The target is a peptidase C39-like domain-containing protein from Bacillales.

Target sequence: MGLIESFRGKSQYDPDIDPAQQNSACGPVTAYTMIGHLLGACPMSVSDLYRSFGGTPLGLSVRKFIKGASRLLGNGWTVRRCSLDELKEEVIAGRPVAAKFDKWFSFRWFGNYTFAYHWVPVVGFSEENGDTILIVHDNGGRGRPSRIRRVSHSRNRPILTFVRMTPAH

Starting antibody Fv, with VH and VL each numbered sequentially: VH: QVQLVQSGAEVKKPGASVKVSCKASGYDFRYQTIHWVRQAPGQGLEWMGWILPAIGRTNYAQKVQGRVTMTADTSTSTAYMDLRSLRSDDTAVYYCAREDPDYGFDVWGQGTTVTVSS VL: DIVMTQTPLSLSVTPGQPASISCKSSQSLINDEGINDLYWYLQKPGQPPQLLIYEGSNRFSGVPDRFSGSGSGTDFTLKISRVEAEDVGIYYCMQSLQDPYTFGQGTKVEIK

Predicted starting complex, target first:
């Protein structure tokens, strides 16, 4: 069981985000909220992150997320894919973990997944009935702020990728 | 149209410094990295490092680490590369290039010749 | 550092004939998304480099279809199906998988 209670979510539809970007800003918003939590403030707006990371209407790749975040955070941080066990370690240490859901490029189209394509910050977890339940801040909706959601790891495992942002020593 | 326009040629003595400018136009300068690449006479291309203008974050090639400073002025959309303690083997054409997240170095400056001689 | 090795270093071609340039990397250039972080540039005489091919095989905007890139992992090839006078110059491959970015030595293409 772990939970980062101080984490501040953000809606990808907030009015400060370029309207042309809002429908595809989940990756940039996820990075914004995570880096903001780690550093106290993110040094770029979501719209600047979208442009800097190379977001498109089709979304943001894991590679672009990692490269962009690494450059933004600098050499004091390591940004890389991680396992579920590493995710739990990060959350216990008070650091969020990015989760990407992508059934399109995983070619796993026929599961009952929580999201078809989406980026969210994982801010907690619990163990329930042999499954890990991920506690995420969603990316809000039009007129609706970001809120906590509970997402089964085992249900979504075939399409999930995790990315952690960890002090480099 | 997207352009990178560099400052003019420089002749320097060993031990001096040079500061090359790269003025960007036609795109939002703040959020794409500017890379510096040099080419000694008759030689290939050598990567020197990059700067992310919005926050001034840099990473330098090991060979020039400690002698180079890359900066950016977002109000004038201009990147700078300052190379100190010049040696004769720093004689080269110095290019700036912007990196597009998908395309790599899609726009290059015209190059700045730096000649280091006694 | 990732070492990039081009062959041949020089190539003399009769106009209208094909040309082929090899680029080999000291480690795989396939990124976390299965895409090759490999780029081809042409430097015409007296000019800065210009982008020809991105991500191993994709032609950049405005590049003629006589240019094609192929290969994956550690072995890449640039082909020119029919060399024209305007194709003269030095061709470089580059990797952007990791810092420092590294270039091949260059392949000079000349017309016979």
């Amino acid at each position: 069981m772990g939970l980062i209670e101080s984490f501040r979510g953000k809606s990808q539809y907030d009015p400060d985000i370029d309207p042309a970007q809002q429908n595809s800003a989940c990756g940039p918003v996820t990075a914004y909220t995570m880096i903001g939590h780690l550093l106290g403030a993110c040094p770029m707006s979501v719209s600047d992150l979208y442009r800097s990371f190379g977001g498109t209407p089709l979304g943001l790749s894991v590679r672009k997320f990692i490269k962009g975040a690494s450059r933004l955070l600098g050499n004091g941080w390591t940004v890389r894919r991680c396992s579920l066990d590493e995710l739990k370690e990060e959350v216990i240490a008070g650091r969020p973990v990015a989760a990407k859901f992508d059934k399109w490029f995983s070619f796993r189209w026929f599961g009952n997944y929580t999201f078809a394509y989406h980026w969210v910050p994982v801010v907690g977890f619990s163990e329930e009935n042999g499954d890990t339940i991920l506690i995420v801040h969603d990316n809000g909706g039009r007129g609706r702020p970001s809120r906590i959601r509970r997402v089964s790891h085992s249900r979504n495992r075939p399409i999930l990728t995790f990315v952690r942002m960890t002090p480099a020593h | 149209q997207v352009q990178l326009v560099q400052s003019g040629a420089e002749v320097k003595k060993p031990g001096a410094s040079v500061k090359v400018s790269c003025k960007a136009s036609g795109y939002d300068f703040r959020y794409q990295t500017i890379h510096w690449v040099r080419q000694a006479p008759g030689q290939g291309l050598e990567w020197m490092g990059w700067i992310l203008p919005a926050i001034g974050r840099t990473n330098y090639a090991q060979k020039v680490q400690g002698r180079v400073t890359m900066t950016a002025d977002t109000s004038t959309s201009t990147a700078y590369m300052d190379l100190r303690s010049l040696r004769s083997d720093d004689t080269a054409v110095y290019y700036c290039a912007r990196e597009d997240p998908d395309y790599g170095f899609d726009v290059w400056g015209q190059g700045t010749t730096v000649t280091v001689s006694s | 550092d990732i070492v990039m090795t081009q062959t041949p270093l020089s190539l003399s071609v009769t106009p209208g004939q094909p040309a082929s340039i090899s680029c080999k990397s000291s480690q795989s250039l396939i990124n976390d998304e299965g895409i090759n972080d490999l780029y081809w540039y042409l430097q015409k005489p007296g000019q800065p480099p210009q982008l020809l091919i991105y991500e191993g095989s994709n032609r950049f905007s405005g590049v003629p279809d006589r240019f094609s890139g192929s290969g994956s992992g550690t072995d890449f090839t640039l082909k020119i199906s029919r060399v024209e006078a305007e194709d003269v110059g030095i061709y470089y491959c580059m990797q952007s998988l990791q810092d420092p970015y590294t270039f091949g030595q260059g392949t000079k293409v000349e017309i016979k």

All structures and binding outcomes here are computed, and none has been tested by experiment.

## VL Tyr101Lys

With VL Tyr101Lys in CDR-L3, the candidate is predicted to bind far worse than the starting design. The tyrosine hydrogen-bonds to target Lys67 and Arg71. The mutant cannot be placed reliably on the target, so its contacts are unknown, but a lysine would probably be repelled by these positive side chains. The tyrosine stays.

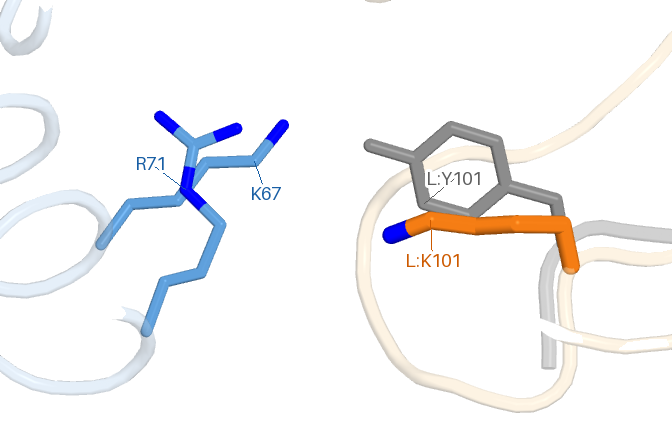
VL Tyr101Lys, with the old side chain in gray, the new one in orange, and target Lys67 and Arg71 in blue. Dashes in these pictures mark polar contacts in a single prediction; the text goes by what most predictions agree on, which may be fewer bonds.

## VL Asp32Glu

The CDR-L1 mutation VL Asp32Glu gives a candidate that is predicted to bind better, making it the best design so far. Aspartate rests against target Arg81 and hydrogen-bonds to it through the backbone. Glutamate keeps these contacts, touches target Ile66 and forms a salt bridge with Arg63. Its extra methylene likely brings the negative charge within reach of that arginine.

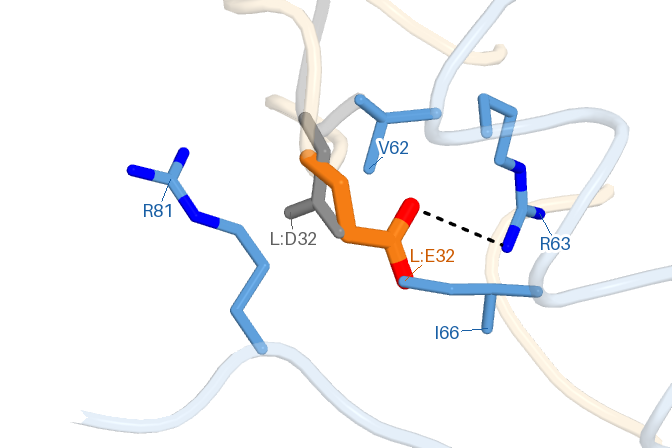
VL Asp32Glu beside target Val62, Arg63, Ile66 and Arg81.

## VH Tyr31Val

The candidate adding VH Tyr31Val in CDR-H1 is predicted to bind better, and the mutation is carried forward. Tyrosine lies against target Asp48, Arg51 and Ser52 and hydrogen-bonds to Asp48. Valine loses that bond but keeps the packing, adding contact with target Met44 and a backbone hydrogen bond to Ser52.

Nearby, salt bridges form from VH Asp28 to target Arg51 and from VH Arg30 to target Asp48, although VH Asp28 also nears the like-charged Asp48. A smaller side chain may let the loop settle closer to this helix.

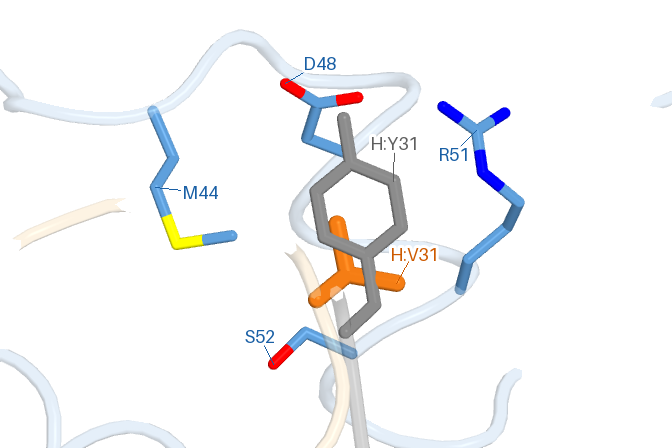
VH Tyr31Val with target Met44, Asp48, Arg51 and Ser52.

## VH Thr33Tyr

Carrying VH Thr33Tyr in CDR-H1, the antibody is predicted to bind worse than the best design so far. Threonine both touches and hydrogen-bonds to target Arg71, whereas tyrosine only touches it. The lost bond or the ring's bulk may outweigh a new salt bridge from VL Asp99 to the same arginine. Threonine is retained.

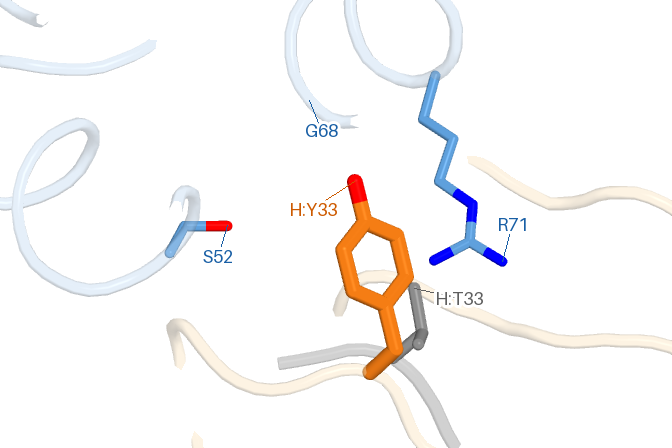
VH Thr33Tyr near target Ser52, Gly68 and Arg71.

## VL Glu33Arg

VL Glu33Arg, a charge reversal in CDR-L1, leaves predicted binding about the same and is not kept. Glutamate lies along target Ser61, Val62 and Arg63, hydrogen-bonding to the backbone of Val62 and Arg63. Arginine still touches Ser61, meets target Phe105 and hydrogen-bonds to Tyr117, but sits near the positive Lys100.

VL Glu32 also exchanges its contact with target Ile66 for contacts with Val62 and a salt bridge to Arg81, while VH Val31 loses target Arg51. The gains and losses appear to cancel.

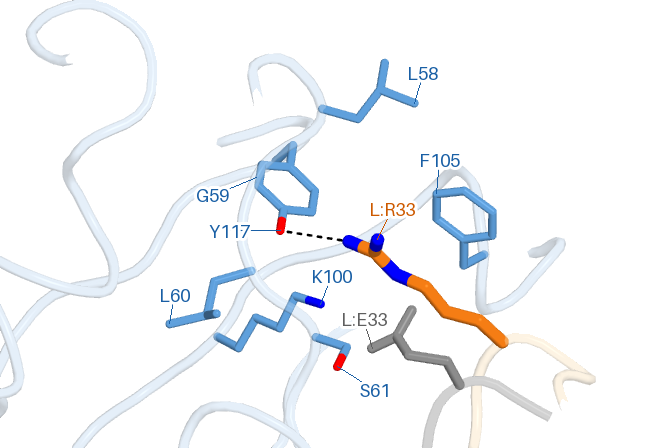
VL Glu33Arg, with the old binder laid onto the new pose, near target Ser61, Lys100, Phe105 and Tyr117.

## VH Arg57Ser

The VH Arg57Ser candidate, altered in CDR-H2, is predicted to bind worse and is set aside. Arginine hydrogen-bonds to the backbone of target Arg71 and Leu72 and rests on Gly74. Serine retains only the bond to Arg71. Carbonyls at the end of a helix are good partners for a long, positive hydrogen-bond donor, and serine is probably too short to span them.

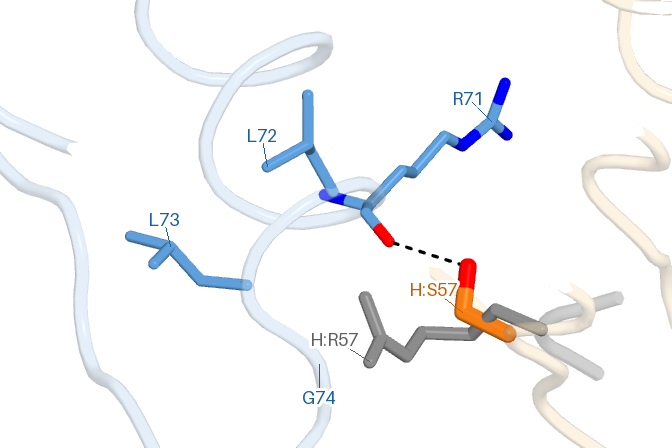
VH Arg57Ser alongside target Arg71, Leu72, Leu73 and Gly74.

## VH Pro101Glu

In CDR-H3, VH Pro101Glu yields a candidate predicted to bind far worse, so proline stays. Proline sits against target Phe53 and Gly54. Glutamate keeps Gly54 and gains a salt bridge with target Arg71, but loses Phe53, and VL Glu32 loses target Ile66. The new salt bridge may not repay the lost packing and the cost of stripping water from a carboxylate near VH Glu99 and Asp102.

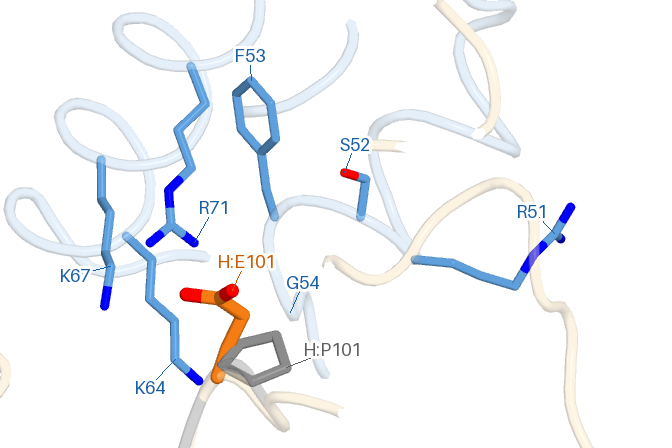
VH Pro101Glu among target residues including Phe53, Gly54 and Arg71.

## VH Thr33Glu

With VH Thr33Glu in CDR-H1, the design is predicted to bind worse, and the mutation is dropped. Glutamate stays against target Arg71 and replaces threonine's hydrogen bond with a salt bridge, while VL Asp99 also pairs with that arginine. These contacts do not explain the decline. Since tyrosine fares worse too, the position may simply suit a small side chain.

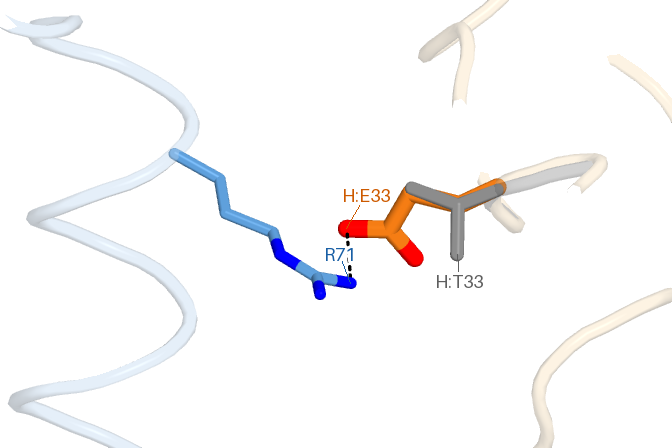
VH Thr33Glu next to target Arg71.

## VL Glu33Asp

The candidate with VL Glu33Asp in CDR-L1 is predicted to bind better and becomes the best design so far. Aspartate preserves glutamate's hydrogen bonds to the backbone of target Val62 and Arg63, and trades packing against Ser61 and Val62 for a hydrogen bond to Ser61. Elsewhere, VL Leu97 gains a backbone hydrogen bond to target Arg63, and VH Ile55 reaches target Met44. The shorter acid probably fits more snugly at the start of this helix, where free backbone NH groups welcome a negative charge.

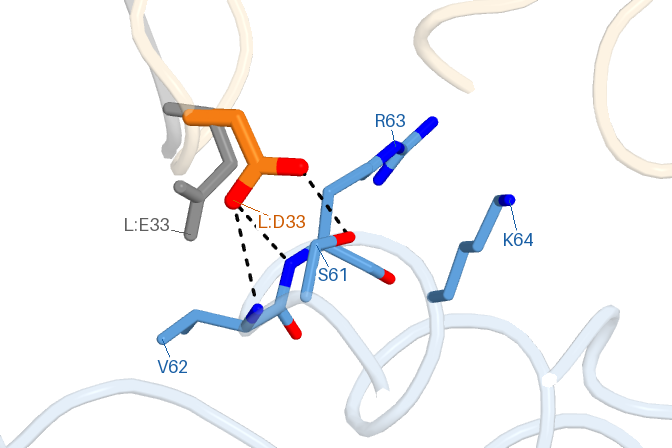
VL Glu33Asp with target Ser61, Val62, Arg63 and Lys64.

## VL Glu32Phe

Once VL Glu32Phe is placed in CDR-L1, the antibody is predicted to bind worse. Phenylalanine still touches target Ile66 and Arg81 but gives up glutamate's packing and salt bridge with Arg63. Hydrogen bonds from VL Leu97 to target Arg63 and from VH Asn59 to target Asn75 also disappear. Nonpolar contact seems a poor substitute for the charge pair, and glutamate is kept.

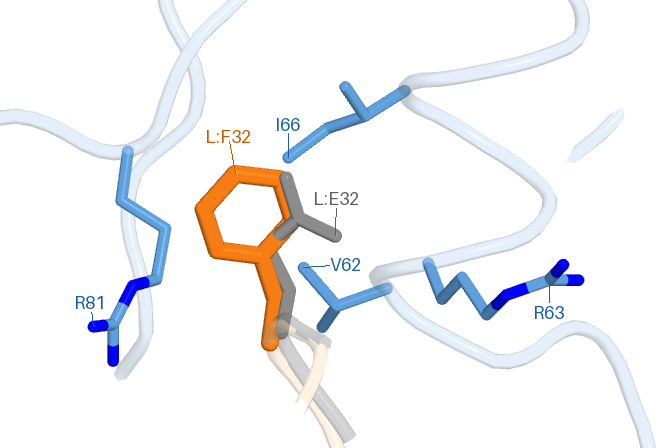
VL Glu32Phe near target Val62, Arg63, Ile66 and Arg81.

## VH Arg30His

Predicted binding is essentially unchanged by VH Arg30His in CDR-H1, so arginine remains. Arginine forms a salt bridge with target Asp48 but lies near the positive Arg51. Histidine touches and hydrogen-bonds to Asp48, and contact with target Met44 passes from VH Val31 to VH Ala54. Relief from repulsion may offset the lost salt bridge.

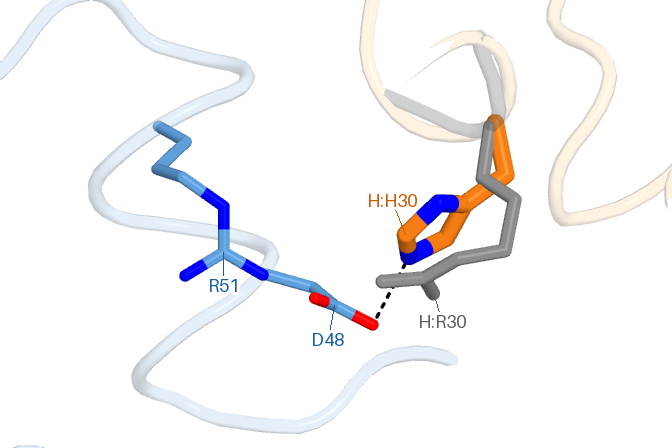
VH Arg30His beside target Asp48 and Arg51.

## VL Asp37Tyr

The CDR-L1 candidate VL Asp37Tyr is predicted to bind worse and goes no further. Aspartate's salt bridge with target Arg63 gives way to a hydrogen bond and packing. VL Glu32 also leaves Arg63, pairing with target Arg81 instead, and VH Ile55 loses target Met44. Depriving Arg63 of its salt bridges is the likely cost.

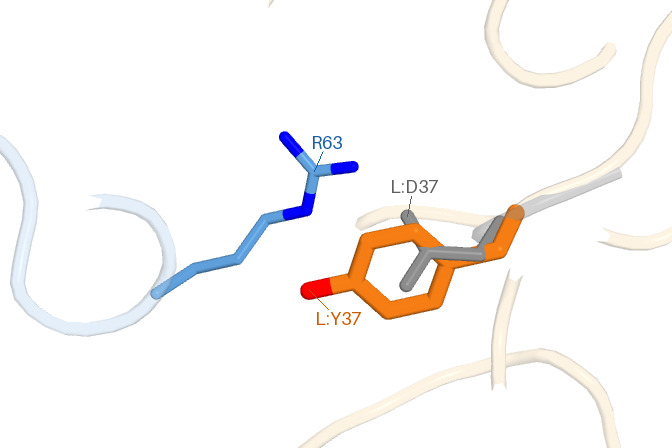
VL Asp37Tyr next to target Arg63.

## VH Pro101Gln

With VH Pro101Gln in CDR-H3, the candidate is predicted to bind about as well as the best design so far, which keeps its proline. Glutamine preserves the contacts with target Phe53 and Gly54 and adds hydrogen bonds to the backbone of Arg51 and Ser52. These may only replace bonds to water. Unlike glutamate, it is neutral and stays against Phe53, which could explain why it is tolerated.

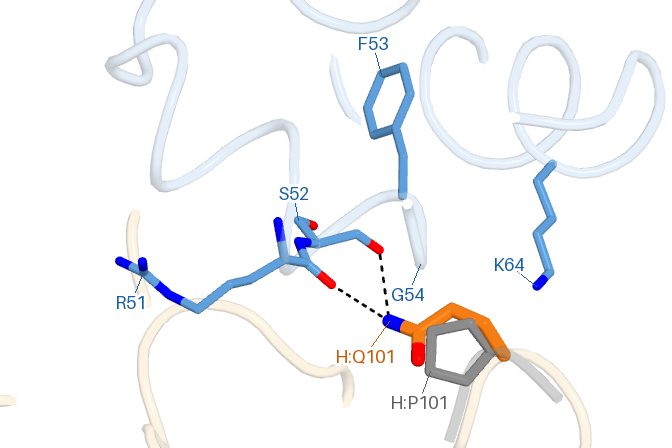
VH Pro101Gln among target Arg51, Ser52, Phe53, Gly54 and Lys64.

## VH Asn59Thr

VH Asn59Thr in CDR-H2 makes little difference to predicted binding and is not adopted. Asparagine hydrogen-bonds to target Asn75, while threonine only grazes it. That bond seems to contribute little, perhaps because water can satisfy this loop residue equally well.

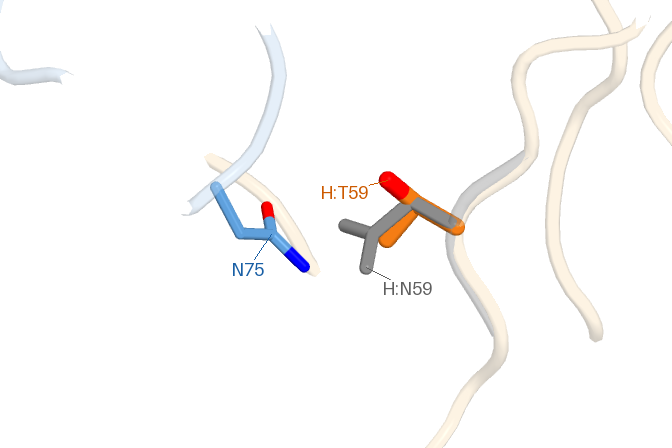
VH Asn59Thr near target Asn75.

## VH Val31Leu

The candidate bearing VH Val31Leu in CDR-H1 is predicted to bind about the same, so valine stays. Both side chains touch target Met44, Asp48, Arg51 and Ser52, and the backbone hydrogen bond to Ser52 persists. VH Thr33 gains a hydrogen bond to target Arg71, and VH Leu52 replaces VH Ile55 against target Met44. Either aliphatic residue appears to fit this surface.

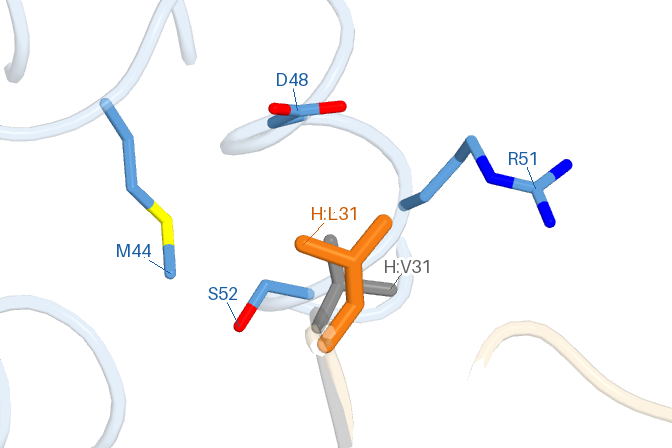
VH Val31Leu with target Met44, Asp48, Arg51 and Ser52.

## The final design

The best design overall combines VH Tyr31Val, VL Asp32Glu and VL Glu33Asp, and is predicted to bind far better than the starting antibody.

Final sequence: VH: QVQLVQSGAEVKKPGASVKVSCKASGYDFRVQTIHWVRQAPGQGLEWMGWILPAIGRTNYAQKVQGRVTMTADTSTSTAYMDLRSLRSDDTAVYYCAREDPDYGFDVWGQGTTVTVSS VL: DIVMTQTPLSLSVTPGQPASISCKSSQSLINEDGINDLYWYLQKPGQPPQLLIYEGSNRFSGVPDRFSGSGSGTDFTLKISRVEAEDVGIYYCMQSLQDPYTFGQGTKVEIK

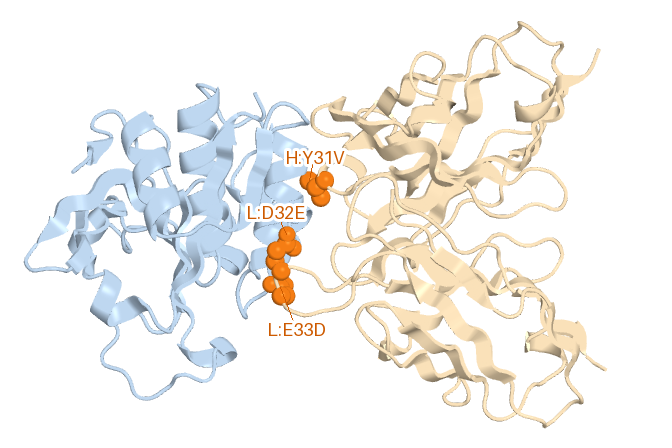
The final complex, with the target in pale blue, the binder in pale orange and the mutated side chains as orange spheres.

## What the target wants from a binder

The predictions favor acidic and hydrogen-bonding residues along the target's basic helix, from Arg63 to Arg71. Length matters as well as charge: glutamate at VL 32 and aspartate at VL 37 pair with target Arg63, while aspartate at VL 33 meets the start of the helix. VL Tyr101 hydrogen-bonds to target Lys67 and Arg71, the small VH Thr33 sits against Arg71, and the long VH Arg57 reaches the backbone at the helix's end. VH Trp50, Glu99 and Asp102 also engage this helix in the model, though no candidate varies them.

Against the target surface from Met44 to Gly54, the models prefer valine or leucine at VH 31 and an uncharged proline or glutamine at VH 101. Histidine at VH 30 and threonine at VH 59 are tolerated without benefit.

The largest predicted losses come from lysine at VL 101 and glutamate at VH 101. The predictions also argue against aromatic replacements at VL 32 and 37, larger residues at VH 33 and a short one at VH 57. Even on this basic surface, an added salt bridge seems to help only when the side chain also fits its position.